The surface covered by the binder on this PqqD family protein, from a Gemmatimonadota bacterium, took in several β-strands, their adjoining loops and one side of a neighbouring helix. The binder was a 121-residue nanobody (VHH), numbered here sequentially along its chain. All structures were computer models, and all effects on binding were predicted from them rather than measured.

Target sequence: MPGETTYTIPDEVLTAQLEGEAVLLDLQTKRYYRLNATAARIWKGVEDRLEPNQIVSALMEEFTVAQTTAQAETERTLRDLRARGLLT

Starting nanobody: QVQLVESGGGLVQAGDSLRLSCAASGLTISDYIMGWFRQAPGREREFVASIFSSGASLYGTDSVKGRFAISRDNAKNTMYLQMNSLKPEDTAVYYCAAAKDVDDIGEFDYWGQGTQVTVSS

Predicted structure:
Amino acid sequence: MPGETTYTIPDEVLTAQLEGEAVLLDLQTKRYYRLNATAARIWKGVEDRLEPNQIVSALMEEFTVAQTTAQAETERTLRDLRARGLLT
Amino acid sequence: QVQLVESGGGLVQAGDSLRLSCAASGLTISDYIMGWFRQAPGREREFVASIFSSGASLYGTDSVKGRFAISRDNAKNTMYLQMNSLKPEDTAVYYCAAAKDVDDIGEFDYWGQGTQVTVSS
């Protein structure tokens, strides 16, 4: 099976997370981001060291979405976060 | 074109209240995630509170939860931060900021110039 990718949150990225949404503070770049409910849940999964397939399962449990939709959202969001330097 | 202007800061005593205002022009605040951040001397800027386009609120640390309340008046295109039971550790420059509410991840691109809040014991 394909190797599982582990995403890591850099030490300089701080999270203010409350009740389904989040604000990220990147102290290195001095940029600040808002995550909507879906992105915040994916981010929480990374904070909890879940693998991407575990994050997909958590989205399906919390939201009424098909597996293929949850997988696509997870992959897109993780890719976007990494492209912004918020994940390594 | 976009301008965010904070007001309402000042010097107060511990236990006092203040209400900060953020008047916006060049954007419609009900279409944005509006936020308050603060920065004390020698510290990193920190998140205080935000109000989303839905009207839902998010608060930063537990220490500000319950003492601060974010709100907005869409007709005046103005956001507020009501700060009660102020403590010396609330001393900081307070900034308002805005992020577009159209993507899963939105950057706070617009910032005011800040208003000073000083709380003496």
């Amino acid at each position: 099976m394909p190797g599982e990718t582990t995403y890591t949150i850099p030490d300089e990225v701080l999270t203010a997370q409350l009740e389904g949404e989040a604000v990220l503070l990147d102290l290195q770049t001095k940029r600040y981001y808002r995550l909507n409910a879906t992105a915040a849940r994916i981010w929480k999964g990374v904070e909890d060291r879940l693998e991407p397939n575990q994050i997909v399962s958590a989205l399906m449990e919390e939201f009424t979405v098909a597996q293929t939709t949850a997988q696509a959202e997870t992959e897109r969001t993780l890719r976007d976060l990494r492209a912004r330097g918020l994940l390594t | 074109q976009v301008q965010l202007v904070e007001s309402g800061g000042g010097l107060v005593q511990a236990g006092d209240s203040l209400r900060l205002s953020c008047a916006a022009s060049g954007l419609t605040i009900s279409d944005y995630i509006m936020g308050w951040f603060r920065q004390a001397p020698g510290r990193e800027r920190e998140f205080v509170a935000s109000i989303f386009s839905s009207g839902a609120s998010l608060y930063g640390t537990d220490s500000v939860k319950g003492r601060f309340a974010i709100s907005r008046d869409n007709a005046k295109n103005t956001m507020y931060l009501q700060m009660n039971s102020l403590k010396p550790e609330d001393t900081a420059v307070y900034y308002c900021a805005a992020a577009k509410d159209v993507d899963d991840i939105g950057e706070f691109d617009y910032w005011g110039q800040g208003t000073q809040v000083t709380v003496s014991s």

In the starting model, the nanobody's CDR3 ran alongside target residues Y32 to N36, joined to them by backbone hydrogen bonds, and reached the helix carrying R76 and R84. Framework residues covered the target's V23, L27 and Y32, while CDR2 lay near its L18 to A22 stretch. Each variant was made from the running best, initially this design, and compared with it.

Variant D104I had lower predicted affinity than the running best. In CDR3, D104 had formed a salt bridge with target R76 and hydrogen-bonded to N36, despite the like charge of E73 nearby. The variant could not be placed reliably, but isoleucine has no charge or polar side-chain atoms to offer these partners, which may explain the drop.

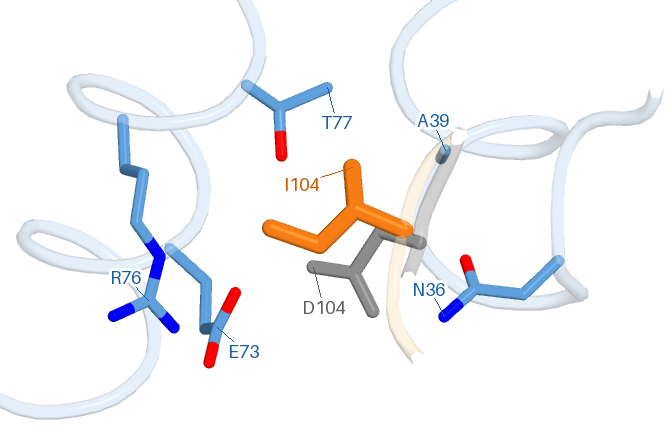
D104I beside target N36, E73 and R76, with the old side chain in gray, the new one in orange and target residues in blue. Dashes in these pictures mark polar contacts in a single prediction; only those that persist from model to model count as bonds in the text.

By the model's reckoning, G106F was a much weaker binder than the running best. This CDR3 glycine had made a main-chain hydrogen bond with target R34. No dependable pose emerged; a rigid aromatic ring may have been hard to fit where the backbones came so close.

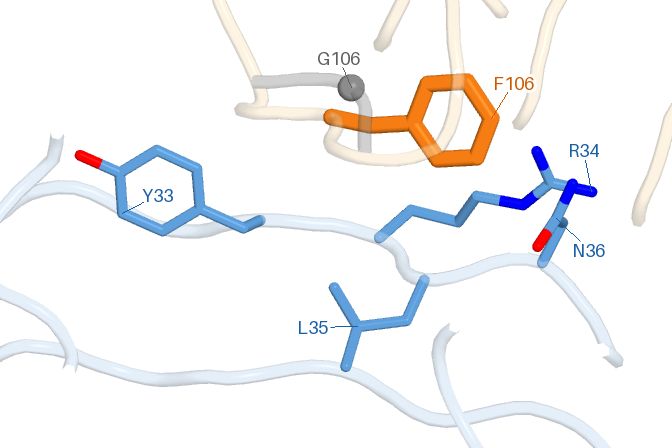
G106F laid onto the earlier design's pose, with target Y33, R34, L35 and N36.

When I105D was modelled, it appeared to impair binding. The CDR3 isoleucine had nestled among target Y33, L35, D80, L81 and R84, between strand and helix. The variant's position was uncertain, but aspartate would bring a charge into largely greasy surroundings and close to the target's acidic D80.

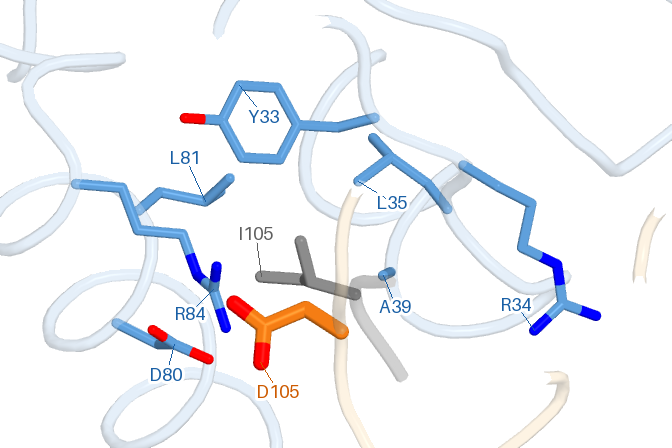
I105D laid onto the earlier design's pose, with target Y33, L35, D80, L81 and R84.

With the running best as the baseline, L58M together with I105W lowered predicted affinity. The nanobody also sat differently. In CDR2, residue 58 exchanged target L18 and A22 for L14, T15, A16 and L25, while W105 lay against target R31 and Y33, away from the isoleucine's pocket. This variant alone could not apportion the loss between the substitutions.

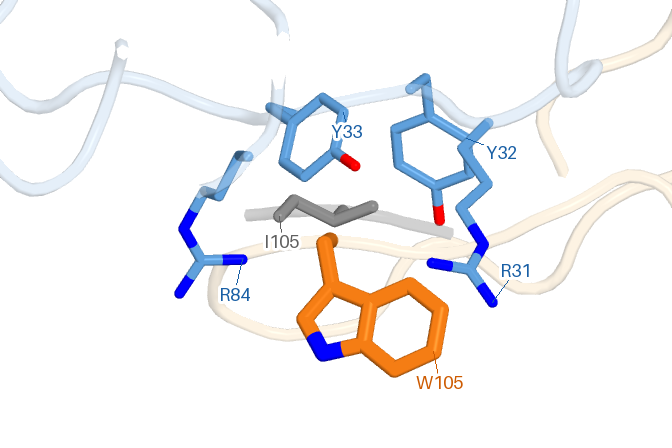
I105W with target R31, Y32, Y33 and R84, the old binder laid onto the new pose.

For I105W alone, the computed outcome was negative for binding. The model settled on no clear arrangement, and the indole was probably too large for the space between target Y33 and L81. Tryptophan was thus unfavourable even without L58M.

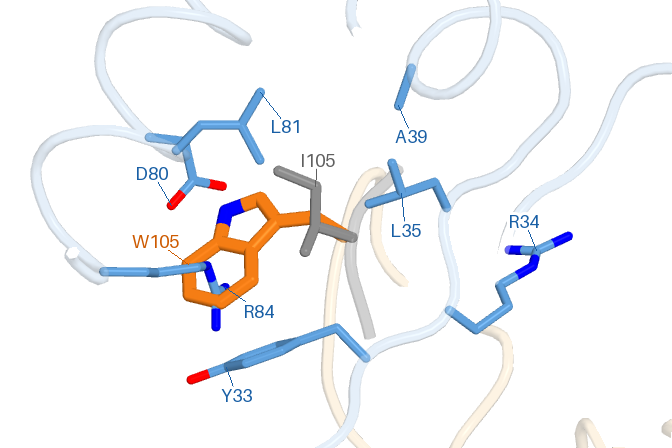
I105W laid onto the earlier design's pose, with target Y33, L35, L81 and R84.

In the Y59H variant, the predicted association with the target was weaker than in the running best. Y59, in CDR2, had only grazed target L18, and the histidine variant had no trustworthy pose. So marginal a contact did not explain the loss.

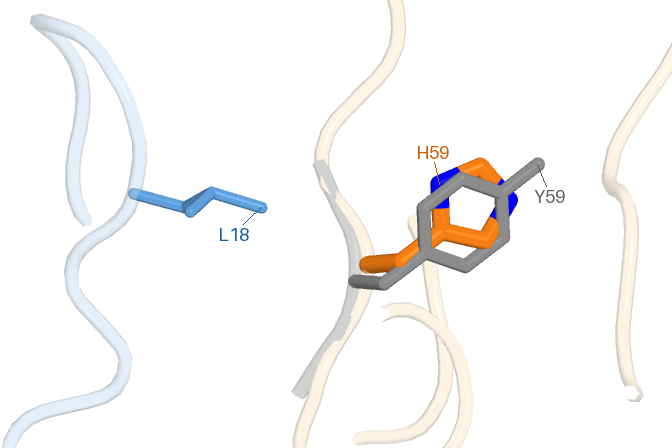
Y59H laid onto the earlier design's pose, with target L18.

The variant combining F52I and L58E had much higher predicted affinity, and became the running best. Both positions were in CDR2. F52 had rested against target E21, whereas I52 merely brushed R34. Where L58 had touched target L18 and A22, E58 lay against L18 and E21 and hydrogen-bonded to the backbone of E19. The nanobody's F47 shifted from target A16 to L18, and its D103 lost a hydrogen bond to R34. A carboxylate suits an exposed backbone amide, which may have outweighed the like charges of target E19 and E21, but neither substitution was tested alone.

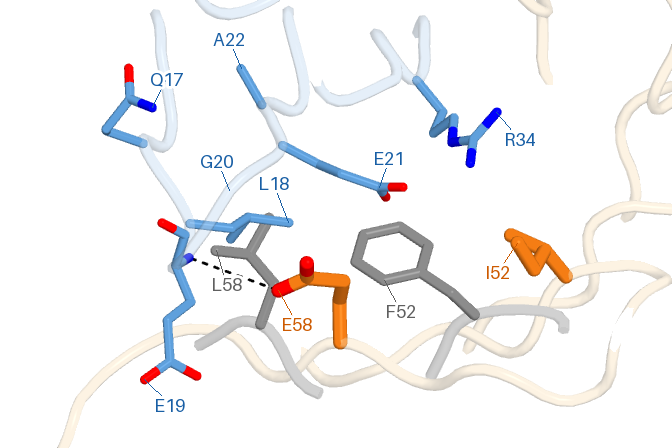
F52I and L58E, with target L18, E19, G20, E21 and R34.

The model rated Y59D a stronger binder than the running best, and it too was carried forward. The aspartate, like the tyrosine, scarcely reached target L18, so direct contacts did not account for the gain.

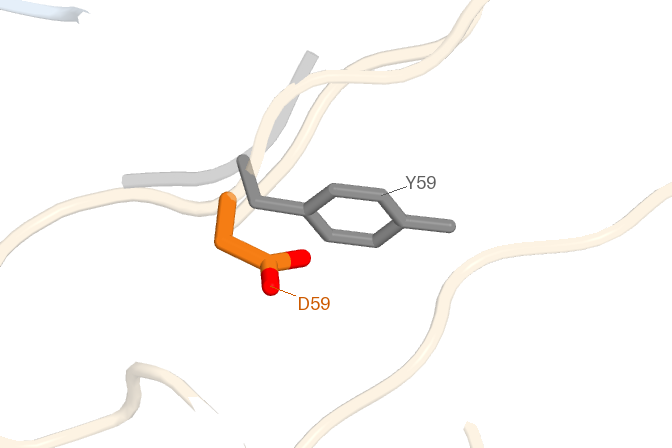
Y59D, with no target residue close enough to be drawn.

Modelling I105V appeared to leave binding about the same, and isoleucine was retained. Valine still met target Y33, L35, L81 and R84, giving up only D80. A slightly shorter hydrophobic side chain with the same β-branching seemed sufficient for the pocket.

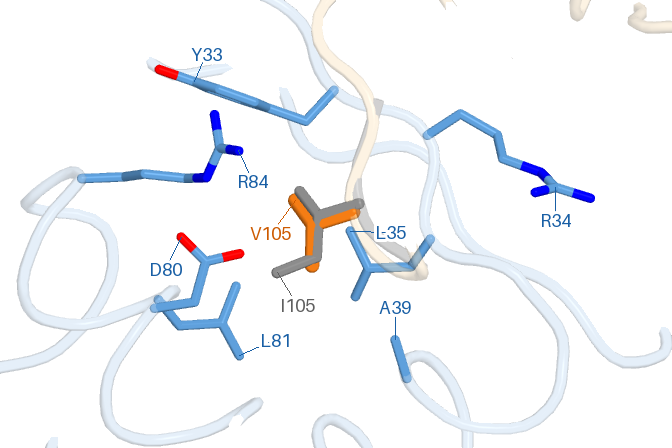
I105V among target Y33, L35, D80, L81 and R84.

Against the running best, F108L sharply lowered predicted affinity. F108, in CDR3, had lain over target Y32, Y33 and R34, its backbone hydrogen-bonded to that of Y32. The leucine variant could not be positioned with confidence. Hydrophobicity alone was apparently insufficient, and the flat ring may have been needed to cover the strand.

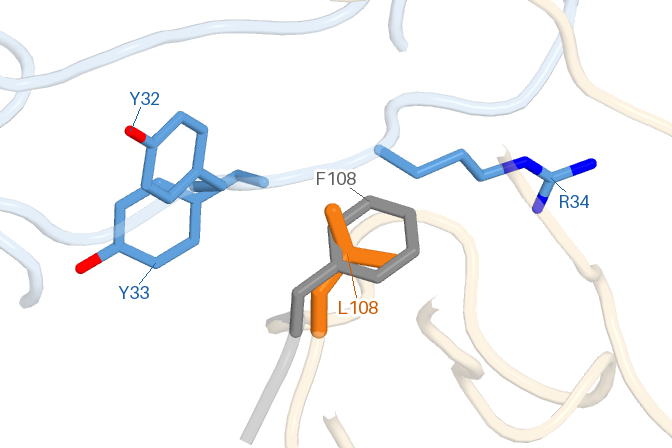
F108L with target Y32, Y33 and R34.

The computed outcome for G106Q was essentially flat for binding, and it was not adopted. Glutamine preserved the main-chain bond with target R34 and added another hydrogen bond to that residue. The position therefore had room for a side chain, at least a flexible, neutral one, though the extra bond brought no evident benefit.

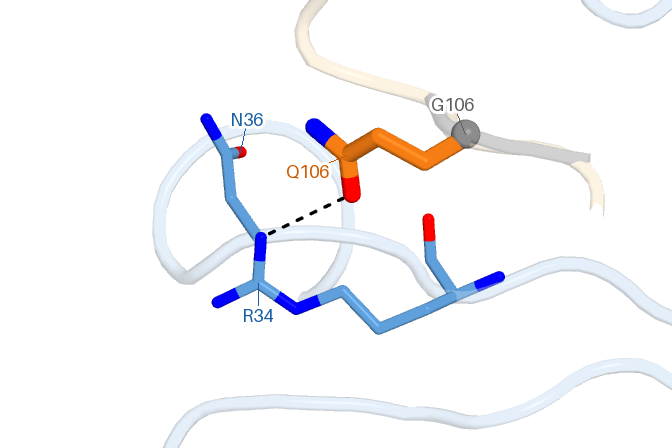
G106Q with target R34 and N36.

In the F108W variant, modelled binding was far weaker than in the running best. Tryptophan kept the backbone bond to target Y32 and touched the same residues as phenylalanine, but the nanobody's I105 lost contact with target Y33. The larger ring may have displaced its neighbour, although that small change hardly explained so large a loss.

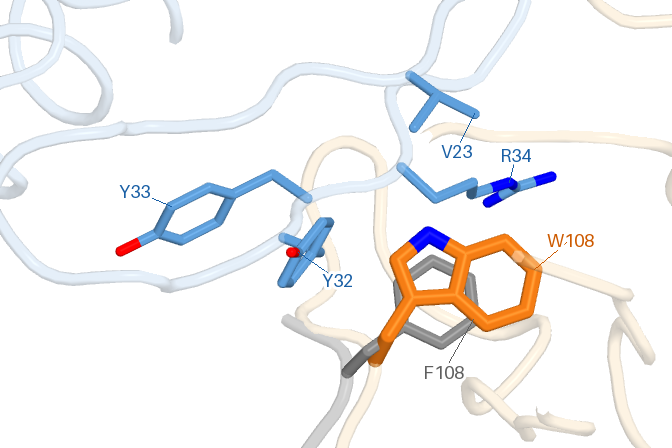
F108W with target V23, Y32, Y33 and R34.

Variant D104Y had lower predicted affinity than the running best. Tyrosine retained the main-chain bond with target N36, lay along R76, T77 and D80, and hydrogen-bonded to D80; the nanobody's S50 also gained a hydrogen bond to target R34. However, the R76 salt bridge and the other N36 contacts were gone. As with isoleucine, losing the carboxylate seemed the likely cost.

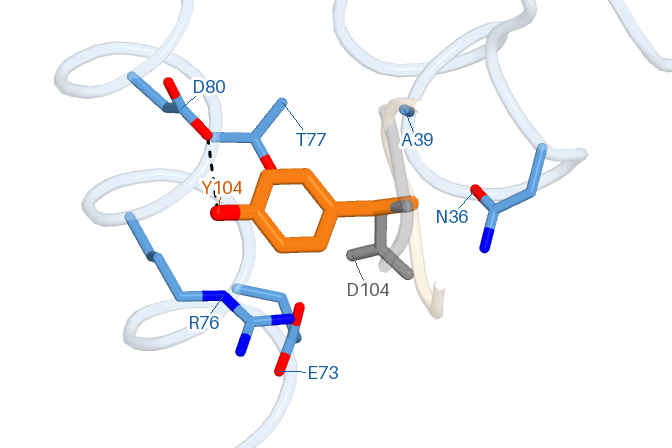
D104Y with target N36, R76, T77 and D80.

According to the model, I33E was a stronger binder, and it became the running best. This CDR1 isoleucine had simply leaned against target R34. Glutamate kept that contact and added a salt bridge, which plausibly outweighed its proximity to target E21. Elsewhere in the nanobody, A99 came against target R34, D103 regained its backbone hydrogen bond to it, and E58 bonded to the backbone of target G20.

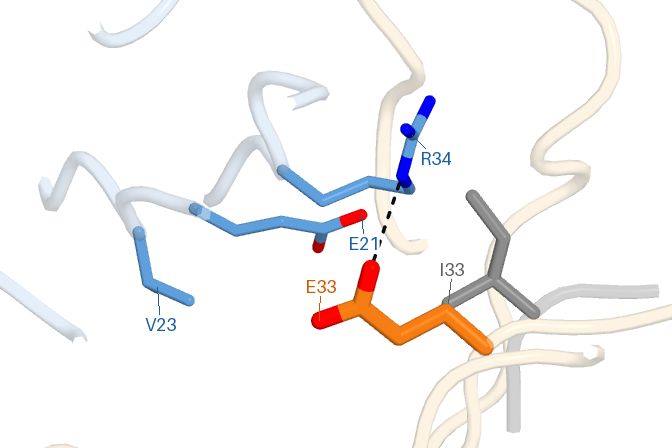
I33E with target E21, V23 and R34.

Once modelled, G106D appeared to impair binding severely. With no reliable pose, the fate of the backbone bond to target R34 was unknown. Since glutamine had been tolerated, merely having a side chain was an unlikely cause. Another negative charge in an already acidic CDR3, or aspartate's different backbone preferences, may have been responsible.

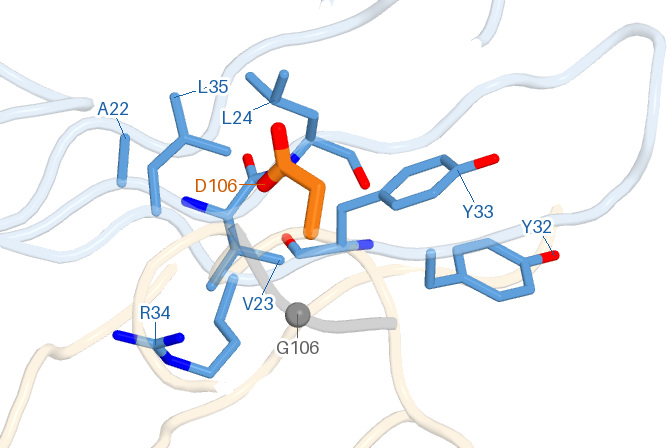
G106D laid onto the earlier design's pose, with target Y33, R34 and L35.

Relative to the running best, I105L together with G106Q greatly lowered predicted affinity. The model gave no firm placement, leaving both the pocket contacts and the bond to target R34 in doubt. G106Q alone had been neutral before I33E was added, which cast suspicion on leucine's different branching, but I105L was never tested separately.

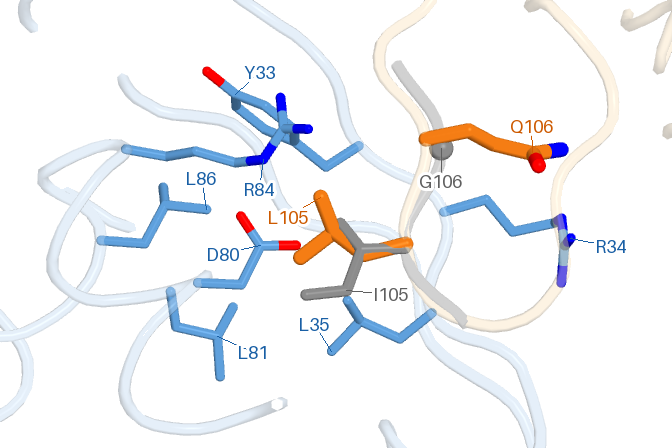
I105L and G106Q with target Y33, R34, L35, L81 and R84.

For S50Y with D104H, the computed outcome was strongly negative for binding. S50, in CDR2, had made no steady contact, whereas Y50 pressed against target L18, E21, V23 and R34 and hydrogen-bonded to E21. H104 kept the main-chain bond with target N36 and hydrogen-bonded to R76 and D80, but lacked the aspartate's salt bridge. The nanobody's D103 and E107 gained salt bridges with target R76 and R84 respectively, while its F47 lost target A16 and its E58 lost the bond to G20. The many new contacts evidently did not compensate, and neither substitution could be singled out.

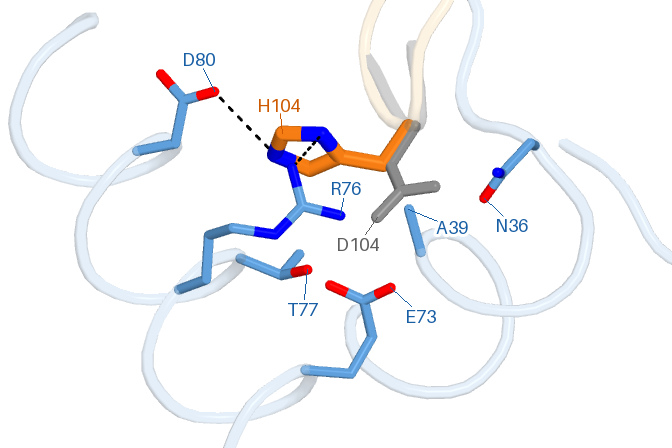
D104H with target N36, R76, T77 and D80.

In the I105T variant, binding was predicted to be much weaker than in the running best, and the pose was unresolved. Threonine is shaped like the tolerated valine but has a hydroxyl in place of a methyl group. The comparison, though made on different backgrounds, suggested that the pocket by target L35 and L81 disfavoured polar atoms.

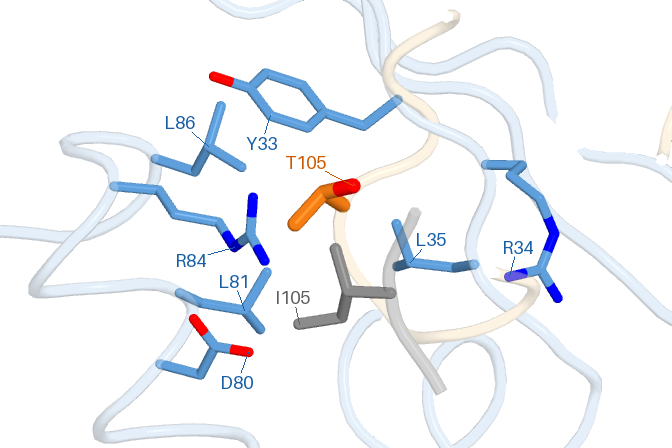
I105T laid onto the earlier design's pose, with target Y33, L35, L81 and R84.

The best design overall carried I33E, F52I, L58E and Y59D, with CDR3 unchanged. It was predicted to bind far better than the starting nanobody, and its interface was modelled with confidence.

Final nanobody: QVQLVESGGGLVQAGDSLRLSCAASGLTISDYEMGWFRQAPGREREFVASIISSGASEDGTDSVKGRFAISRDNAKNTMYLQMNSLKPEDTAVYYCAAAKDVDDIGEFDYWGQGTQVTVSS

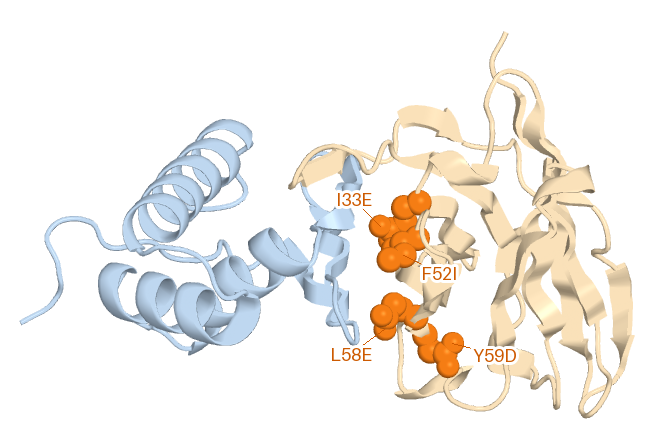
The final complex, with the target in pale blue, the binder in pale orange and the side chains that differ from the start as orange spheres.

For this target, the predictions favoured a CDR3 paired with the backbone of target Y32, R34 and N36 and held there by closely fitting side chains. Binder position 104 did best as aspartate, facing target R76 and N36. Position 105 called for a β-branched hydrophobic residue, isoleucine or valine, between target Y33, L35 and L81. Position 106 accepted glycine or, in one background, glutamine, and position 108 preferred phenylalanine. Untested but present in the final model were the contacts of binder F37, R45 and W111 with target Y32, and salt bridges from binder E44 and E107 to target K30 and R31.

The predicted gains came from CDR1 and CDR2: glutamate at binder position 33 to pair with target R34, glutamate at 58 against the backbone of target E19 and G20 together with isoleucine at 52, and aspartate at 59 for reasons the contacts left unexplained. The models argued against losing the carboxylate at 104, polar or bulky residues at 105, phenylalanine or aspartate at 106, leucine or tryptophan at 108, and histidine at 59. They also cautioned against adding contacts at the expense of those already holding CDR3 in place.